Side-chain swaps in a nanobody directed at a RelE/StbE mRNA interferase

The surface covered by the nanobody lay across helices and an adjoining strand of the mRNA interferase RelE/StbE from Hyphomicrobiales. It was largely nonpolar, with charged side chains along its margins. All structures and effects on binding described here were computed, and none has been tested by experiment.

Target sequence: MKTVTYTSAALADLAKHRNRAAKIMDKVERYAADGLGNVKQLTGSPAKRLRVGDFRVIFEETATTITVSRIAPRGGIYD

Starting nanobody sequence: QVQLVESGGGLVQAGGSLKVSCAASGRYFPIFYMAWFRQAPGKEREFVSGIRFSGAALYADSVKGRFTISRDNTKNTVSLQMDSLKPEDTAVYYCAASVSFTFSSTEPPEFDYWGQGTQVTVSS

Here is the predicted structure of the unmutated complex.
């Protein structure tokens, strides 16, 4: 089981996409609980990306924590 | 600052239904958790139901199948639909909210804000 934290940047990203925020947070919570989701490690980075529809959730993960740093639409550098 | 105002309490006969609602004043985004607690005279306050901003809901065993929690994230309103009410459900029902995000599947969050409560009385 892992603790999830959103950075101020990630919260600002969520605020830009209020209509999708609940679904995005739901998917992050499911990944934190079950380890399930469409996740890849980003090339050259300790960060990972979780796919949620047309969005990518950028996060770093330890044995006990998940820290979400950005939430961005698909087609950017986080694809 | 978040102020929580409960409404919808009252007197109802056993087997009946009642809906309580709680509105959060202010324009926080997001309020990560909203929950209902209750306290009967001479008893400790107990968790009834909670709902995360994501929509994930949790229920105390004593109310599962009878109570349904819901929230409107646009209005920061949480509601508890209480069906098949029993005299044992008589209590003051308190709304609670957390504006700090800390997810743990093993522990409920600490709640930052509490309402003043609304009385629910179920007569036999």
């Amino acid at each position: 089981m892992k603790t999830v934290t959103y950075t101020s940047a990630a919260l600002a990203d969520l605020a830009k996409h209020r209509n999708r925020a609940a679904k995005i947070m739901d998917k992050v919570e499911r990944y934190a609980a079950d380890g399930l989701g469409n996740v890849k490690q980003l090339t050259g980075s300790p960060a990972k990306r979780l796919r949620v529809g047309d969005f990518r959730v950028i996060f770093e993960e330890t044995a006990t924590t998940i820290t979400v740093s950005r939430i961005a639409p698909r087609g950017g550098i986080y694809d | 600052q978040v102020q929580l105002v409960e409404s919808g309490g009252g007197l109802v006969q056993a087997g009946g239904s009642l809906k309580v609602s709680c509105a959060a004043s202010g324009r926080y985004f997001p309020i990560f958790y909203m929950a209902w607690f209750r306290q009967a005279p001479g008893k400790e306050r107990e968790f009834v139901s909670g709902i995360r901003f994501s929509g994930a809901a949790l229920y105390a065993d004593s109310v599962k199948g009878r109570f349904t929690i819901s929230r409107d994230n646009t209005k920061n309103t949480v509601s508890l639909q209480m069906d098949s009410l029993k005299p044992e459900d008589t209590a003051v029902y308190y709304c609670a909210a957390s504006v700090s995000f800390t997810f743990s599947s093993t522990e409920p969050p600490e709640f930052d804000y509490w309402g003043q409560g609304t009385q629910v009385t179920v007569s036999s």

Residues are numbered sequentially along each chain, without an antibody numbering scheme, and every swap was made in the binder. The starting design, which served as the first running best, used all three CDR loops. CDR1 lay against the target's helices through F29 and F32, CDR2 met the helical stretch from A21 to E29 through R52, F53 and S54, and CDR3 reached the target's N-terminal residues through F101, F103 and S105.

1. R52N with S54I was predicted to disfavor complex formation strongly. Binder R52 had formed a salt bridge with target E29, while S54 had hydrogen-bonded to the same glutamate and rested against M25 and D26. The mutant could not be placed reliably on the target. Asparagine lacks the charge and isoleucine the hydroxyl, so E29 presumably lost both partners, although the two effects could not be separated.

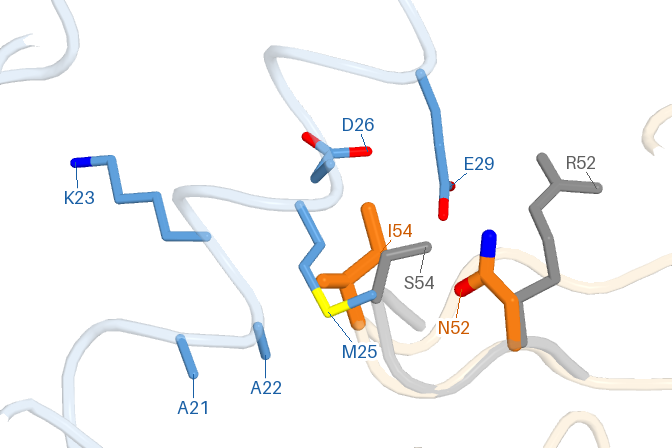
R52N and S54I overlaid on the earlier design's pose near target M25, D26 and E29, with old side chains in gray, new ones in orange and target residues in blue. These views use one predicted model apiece and draw its polar contacts as dashes; the text counts only contacts that most of the models share.

2. With F53R and S54N in place, the binder plausibly bound much worse, according to the prediction. Binder F53 had covered target A21, A22 and M25, a nonpolar patch whose small alanines leave room for a ring. No dependable binding mode emerged. Arginine would bring a charge to that patch, and asparagine might crowd the space that serine had occupied.

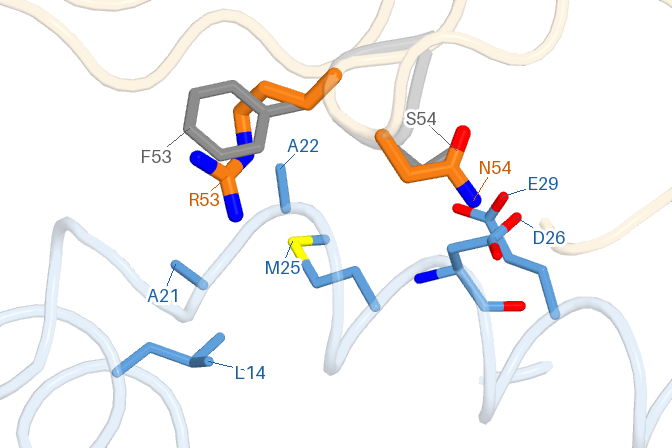
F53R and S54N superimposed on the earlier pose, beside target A21, A22, M25, D26 and E29.

3. For F53D with S54T, predicted binding suffered severely. The mutant's position on the target was too uncertain to assign contacts. Threonine retained a hydroxyl that might have reached target E29, but it added a branch, and aspartate would be costly to bury against A21, A22 and M25. Either swap could have contributed.

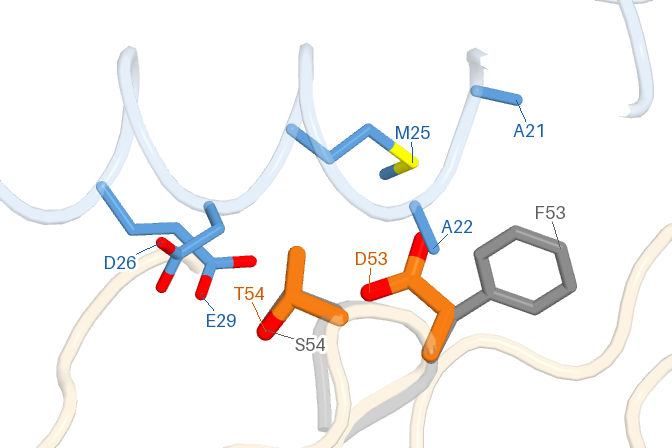
F53D and S54T overlaid on the earlier pose, with target A21, A22, M25, D26 and E29.

4. The computed affinity of the R52Y and F53H mutant fell far below that of the running best. Its orientation was again unresolved. Tyrosine could not reproduce the salt bridge to target E29, and histidine, though aromatic, is smaller and more polar than the phenylalanine that had covered A21, A22 and M25.

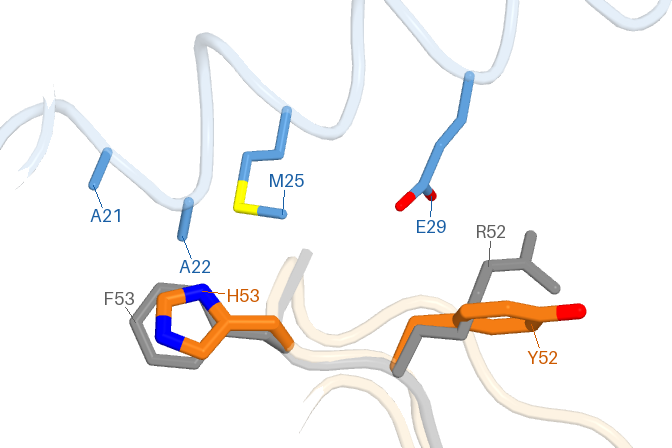
R52Y and F53H placed on the earlier pose, next to target A21, A22, M25 and E29.

5. Taking on F29K and F101H brought a large predicted loss of binding. Binder F29 had lain against target L14, A15 and R18, and F101 against V4 and Y6. The mutant yielded no trustworthy complex. Both swaps made a hydrophobic contact more polar, and the lysine may also have been repelled by R18.

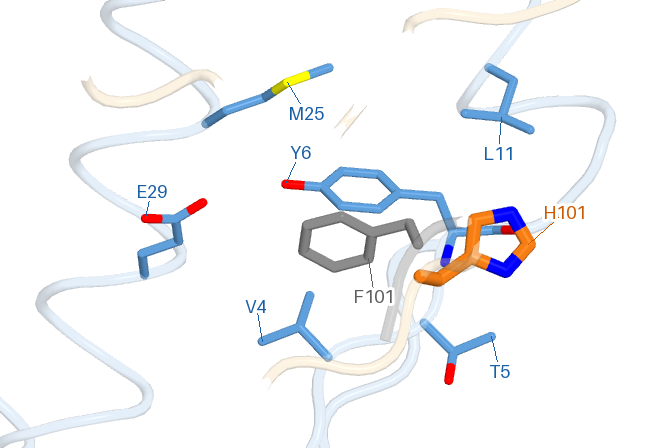
F101H in close-up, with target V4, Y6 and L11 among the surrounding residues.

6. A56R made the nanobody, by prediction, a tighter binder than the running best. Alanine had only grazed target E29. Arginine formed salt bridges with D26 and E29, hydrogen-bonded to the D26 backbone and lay along E29 and R30. Its long, positive side chain appeared well matched to two acids about one helical turn apart. Elsewhere, binder F32 and F103 gained contact with target Y6, while F103 left M1. The swap was carried forward.

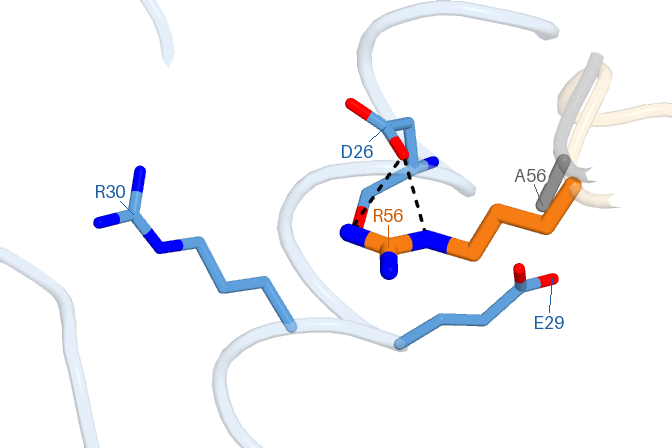
A56R beside target D26, E29 and R30.

7. A57T with F101L was predicted to favor complex formation. Binder position 57 had no persistent contact before or after. In the running best, F101 had touched target Y6 and L11 and formed a backbone hydrogen bond with Y6. Leucine preserved that bond and the L11 contact but no longer leaned on Y6. These contacts did not explain the gain, and neither swap could be credited alone. Both were retained.

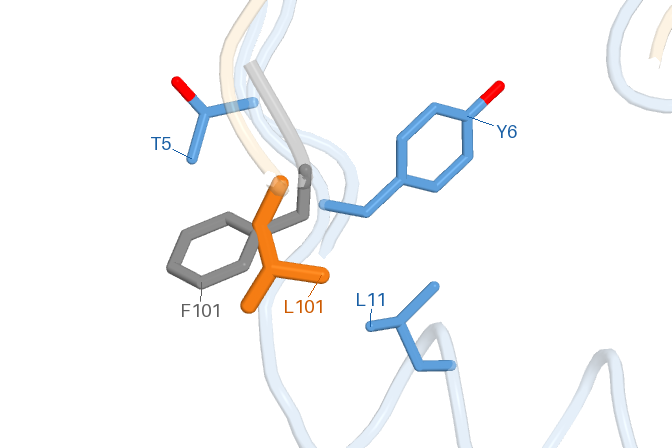
F101L with target T5, Y6 and L11.

8. With F29D in place, the modeled binder held the target much less well. Phenylalanine had engaged target L14, A15 and R18, whereas aspartate kept no lasting contact. The nearby arginine offered a possible salt bridge, but none was maintained, which suggested that this site called for nonpolar surface more than for an opposite charge.

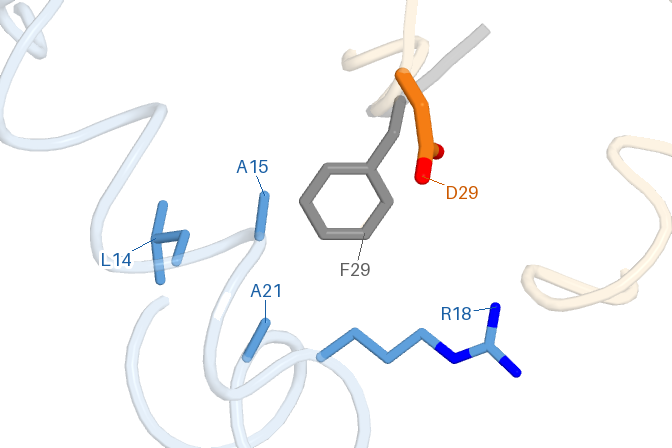
F29D near target L14, A15, R18 and A21.

9. For F29W, predicted binding improved. Tryptophan kept the contacts with target L14, A15 and R18 and extended to A21, while binder P30 came to rest on target M25. The broader indole ring probably covered this helical patch more completely than phenylalanine had. This mutant became the running best.

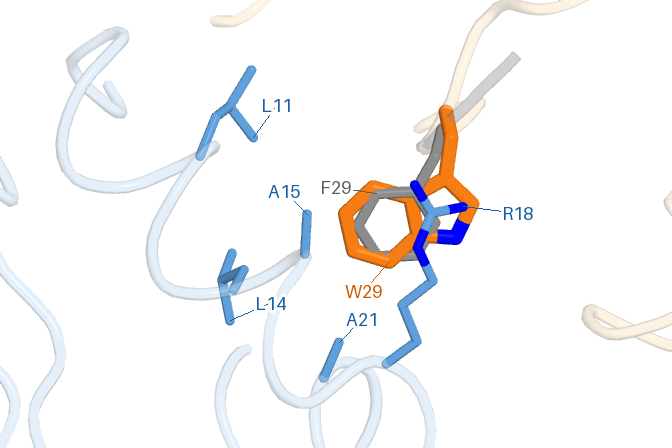
F29W among target L11, L14, A15, R18 and A21.

10. The computed affinity of the S100T mutant was about level with that of the running best. Neither serine nor threonine engaged the target consistently, so the added methyl group had little to act on. Binder P30 lost its contact with target M25 at no evident cost. The swap was not adopted.

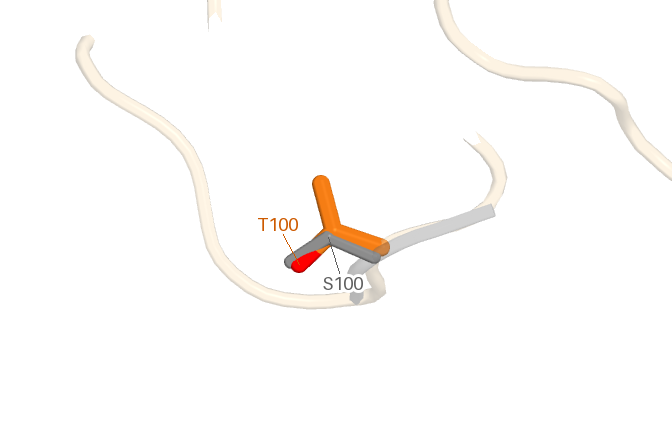
S100T, with no target residue close enough to be drawn.

11. Introducing F53L resulted in a large predicted loss of binding. Leucine still touched target M25 but no longer reached A21 or A22. Binder P30 also left M25, R56 left target R30, and S105 lost a backbone hydrogen bond with target K2. Because leucine is itself nonpolar, this single swap implied that the breadth and flatness of the ring mattered as well as its hydrophobicity.

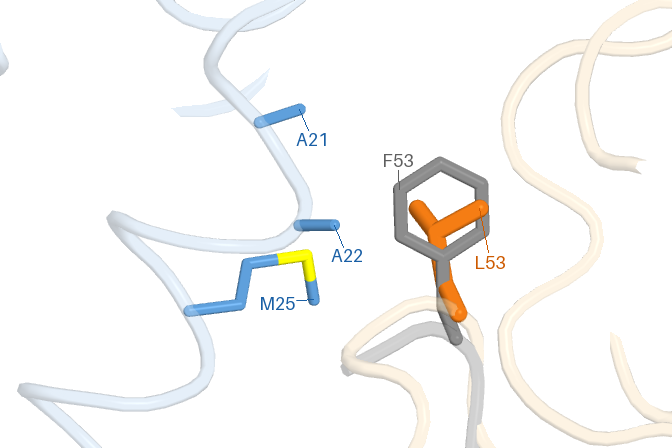
F53L facing target A21, A22 and M25.

12. W29Y was predicted to make the nanobody a far looser binder than the running best. Tyrosine retained target A15 and R18 but gave up L14 and A21. Size alone seemed an incomplete explanation, since the smaller phenylalanine had reached L14. The tyrosine hydroxyl may have been poorly accommodated on this mostly nonpolar patch.

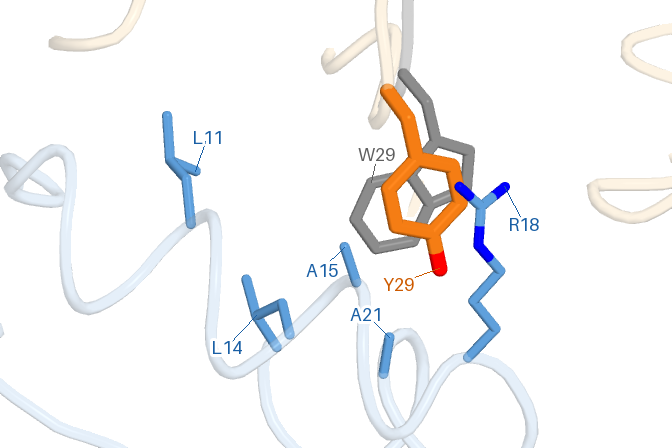
W29Y with target L11, L14, A15, R18 and A21.

13. F103G with F111Y favored complex formation in the prediction. Binder F103 had contacted target V4, Y6 and E29 and made a backbone hydrogen bond with V4. Glycine kept none of this, and position 111 stayed clear of the target throughout. Instead, binder T102 settled against V4 and Y6 and hydrogen-bonded to the V4 backbone. Meanwhile L101 lost its bond to Y6 and its contact with L11, and R56 left target R30. Glycine may have let CDR3 rearrange into a better fit, but neither swap was tested alone. Both were carried forward.

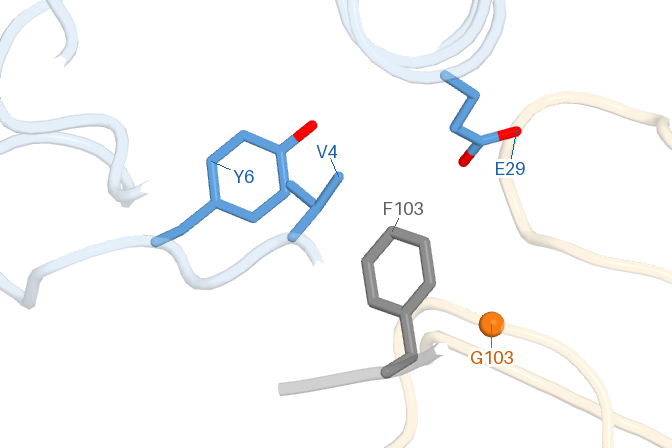
F103G near target V4, Y6 and E29.

14. With S54G in place, the binder was expected to bind much worse. Glycine merely brushed target A22, M25 and D26, and the serine's hydrogen bond to E29 was gone. Binder R56 also lost its bond to the D26 backbone and its close fit along E29, and P30 lost M25. The small hydroxyl side chain thus seemed both to bind the helix and to help seat its neighbors.

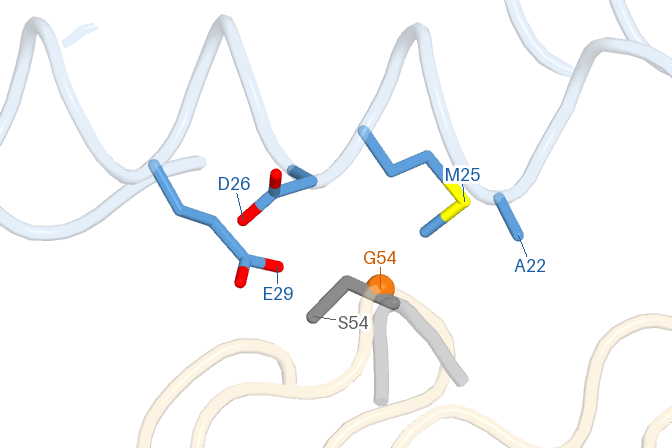
S54G alongside target A22, M25, D26 and E29.

15. For F53M with S54V, modeled binding suffered heavily. No credible arrangement of the complex was found. Both new residues were nonpolar, but methionine lacked the flat face that had covered target A21, A22 and M25, and valine could not hydrogen-bond to E29. The outcome agreed with the single swaps at these positions.

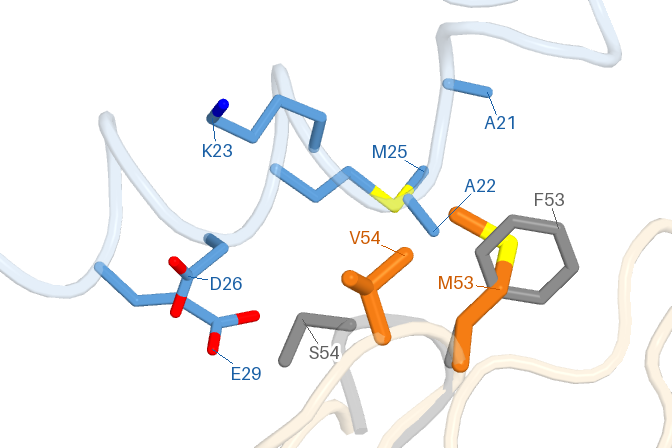
F53M and S54V overlaid on the earlier pose, near target A21, A22, M25, D26 and E29.

16. The predicted affinity of the W29Y and R56D mutant declined steeply relative to the running best. Its placement remained undetermined. Aspartate would set a negative charge beside target D26 and E29, where arginine had formed salt bridges, and repulsion was therefore plausible. However, W29Y had been very unfavorable by itself, so the share due to R56D was unknown.

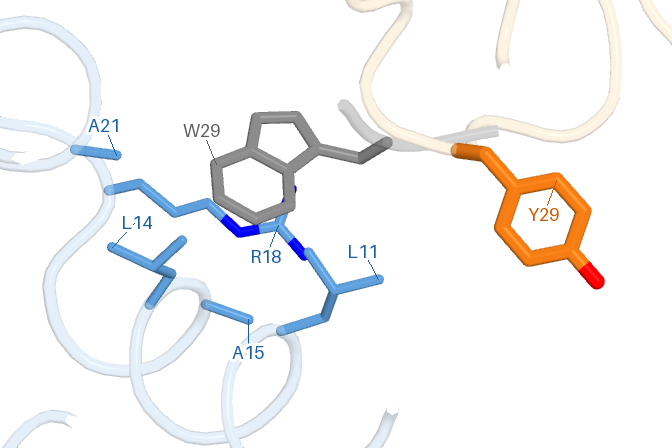
W29Y superimposed on the earlier pose, with target L14, A15, R18 and A21.

17. Adopting R52L and F53T led to a major loss of computed binding. The model did not settle on a reliable complex. Leucine removed the charge that had paired with target E29, and threonine was probably too small to span A21, A22 and M25. As in the other mutants that replaced binder R52, a second swap obscured its individual importance.

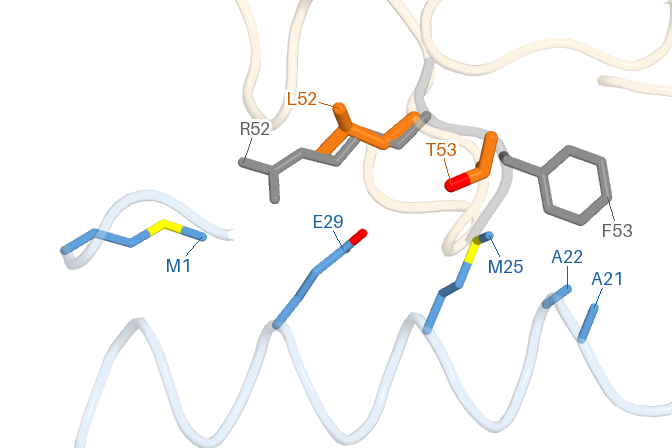
R52L and F53T overlaid on the earlier pose, beside target A21, A22, M25 and E29.

18. W29Y with S54A gave a far looser predicted binder than the running best. No well-defined interface was obtained. Alanine could not supply the serine's hydrogen bond to target E29, and tyrosine had already been seen to cover less of the patch from L14 to A21. Since W29Y alone was strongly unfavorable, this mutant could not show whether alanine was tolerated.

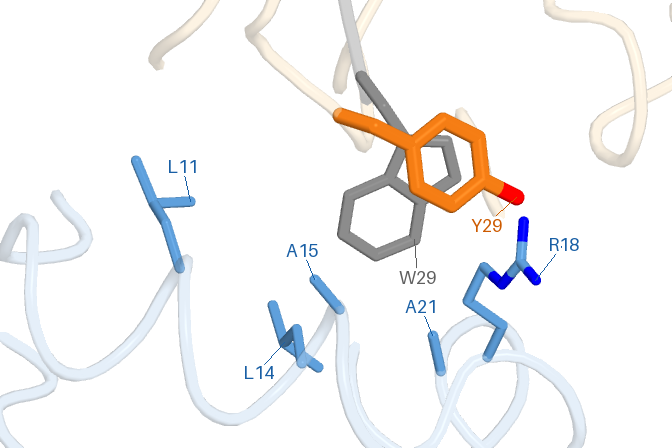
W29Y near target L11, L14, A15, R18 and A21.

The best design overall was mutant 13, which carried F29W, A56R, A57T, F101L, F103G and F111Y. It was predicted to bind far better than the starting nanobody, and its interface was modeled with confidence.

Final nanobody sequence: QVQLVESGGGLVQAGGSLKVSCAASGRYWPIFYMAWFRQAPGKEREFVSGIRFSGRTLYADSVKGRFTISRDNTKNTVSLQMDSLKPEDTAVYYCAASVSLTGSSTEPPEYDYWGQGTQVTVSS

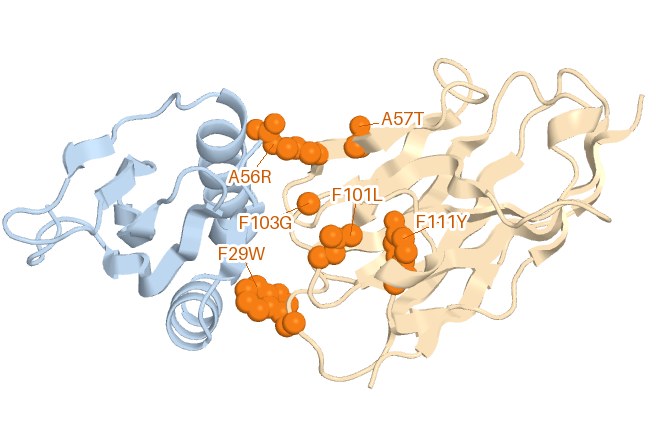
The whole final complex, with the target in pale blue, the binder in pale orange and the side chains that differ from the start as orange spheres.

Taken together, the predictions favored broad, hydrophobic rings on the target's two nonpolar helical patches. Tryptophan at binder position 29 covered L14, A15, R18 and A21, and phenylalanine at 53 covered A21, A22 and M25. Between them, binder P30 and F32 rested on target L11 and M25, with F32 also reaching Y6. At the acidic edge formed by target D26 and E29, the predictions favored arginine at binder position 56 and the small hydrogen-bonding serine at 54. The R52 salt bridge to E29 was present in every running best, although its contribution was never isolated. CDR3 was more adaptable and ultimately met the strand at V4 and Y6 through T102, with no ring required at 101 or 103. The clearest swaps to avoid were aspartate or tyrosine at 29, leucine at 53 and glycine at 54. The paired swaps also argued, less directly, against polar residues at 53, bulkier residues at 54 and the removal of positive charge opposite the target's acids.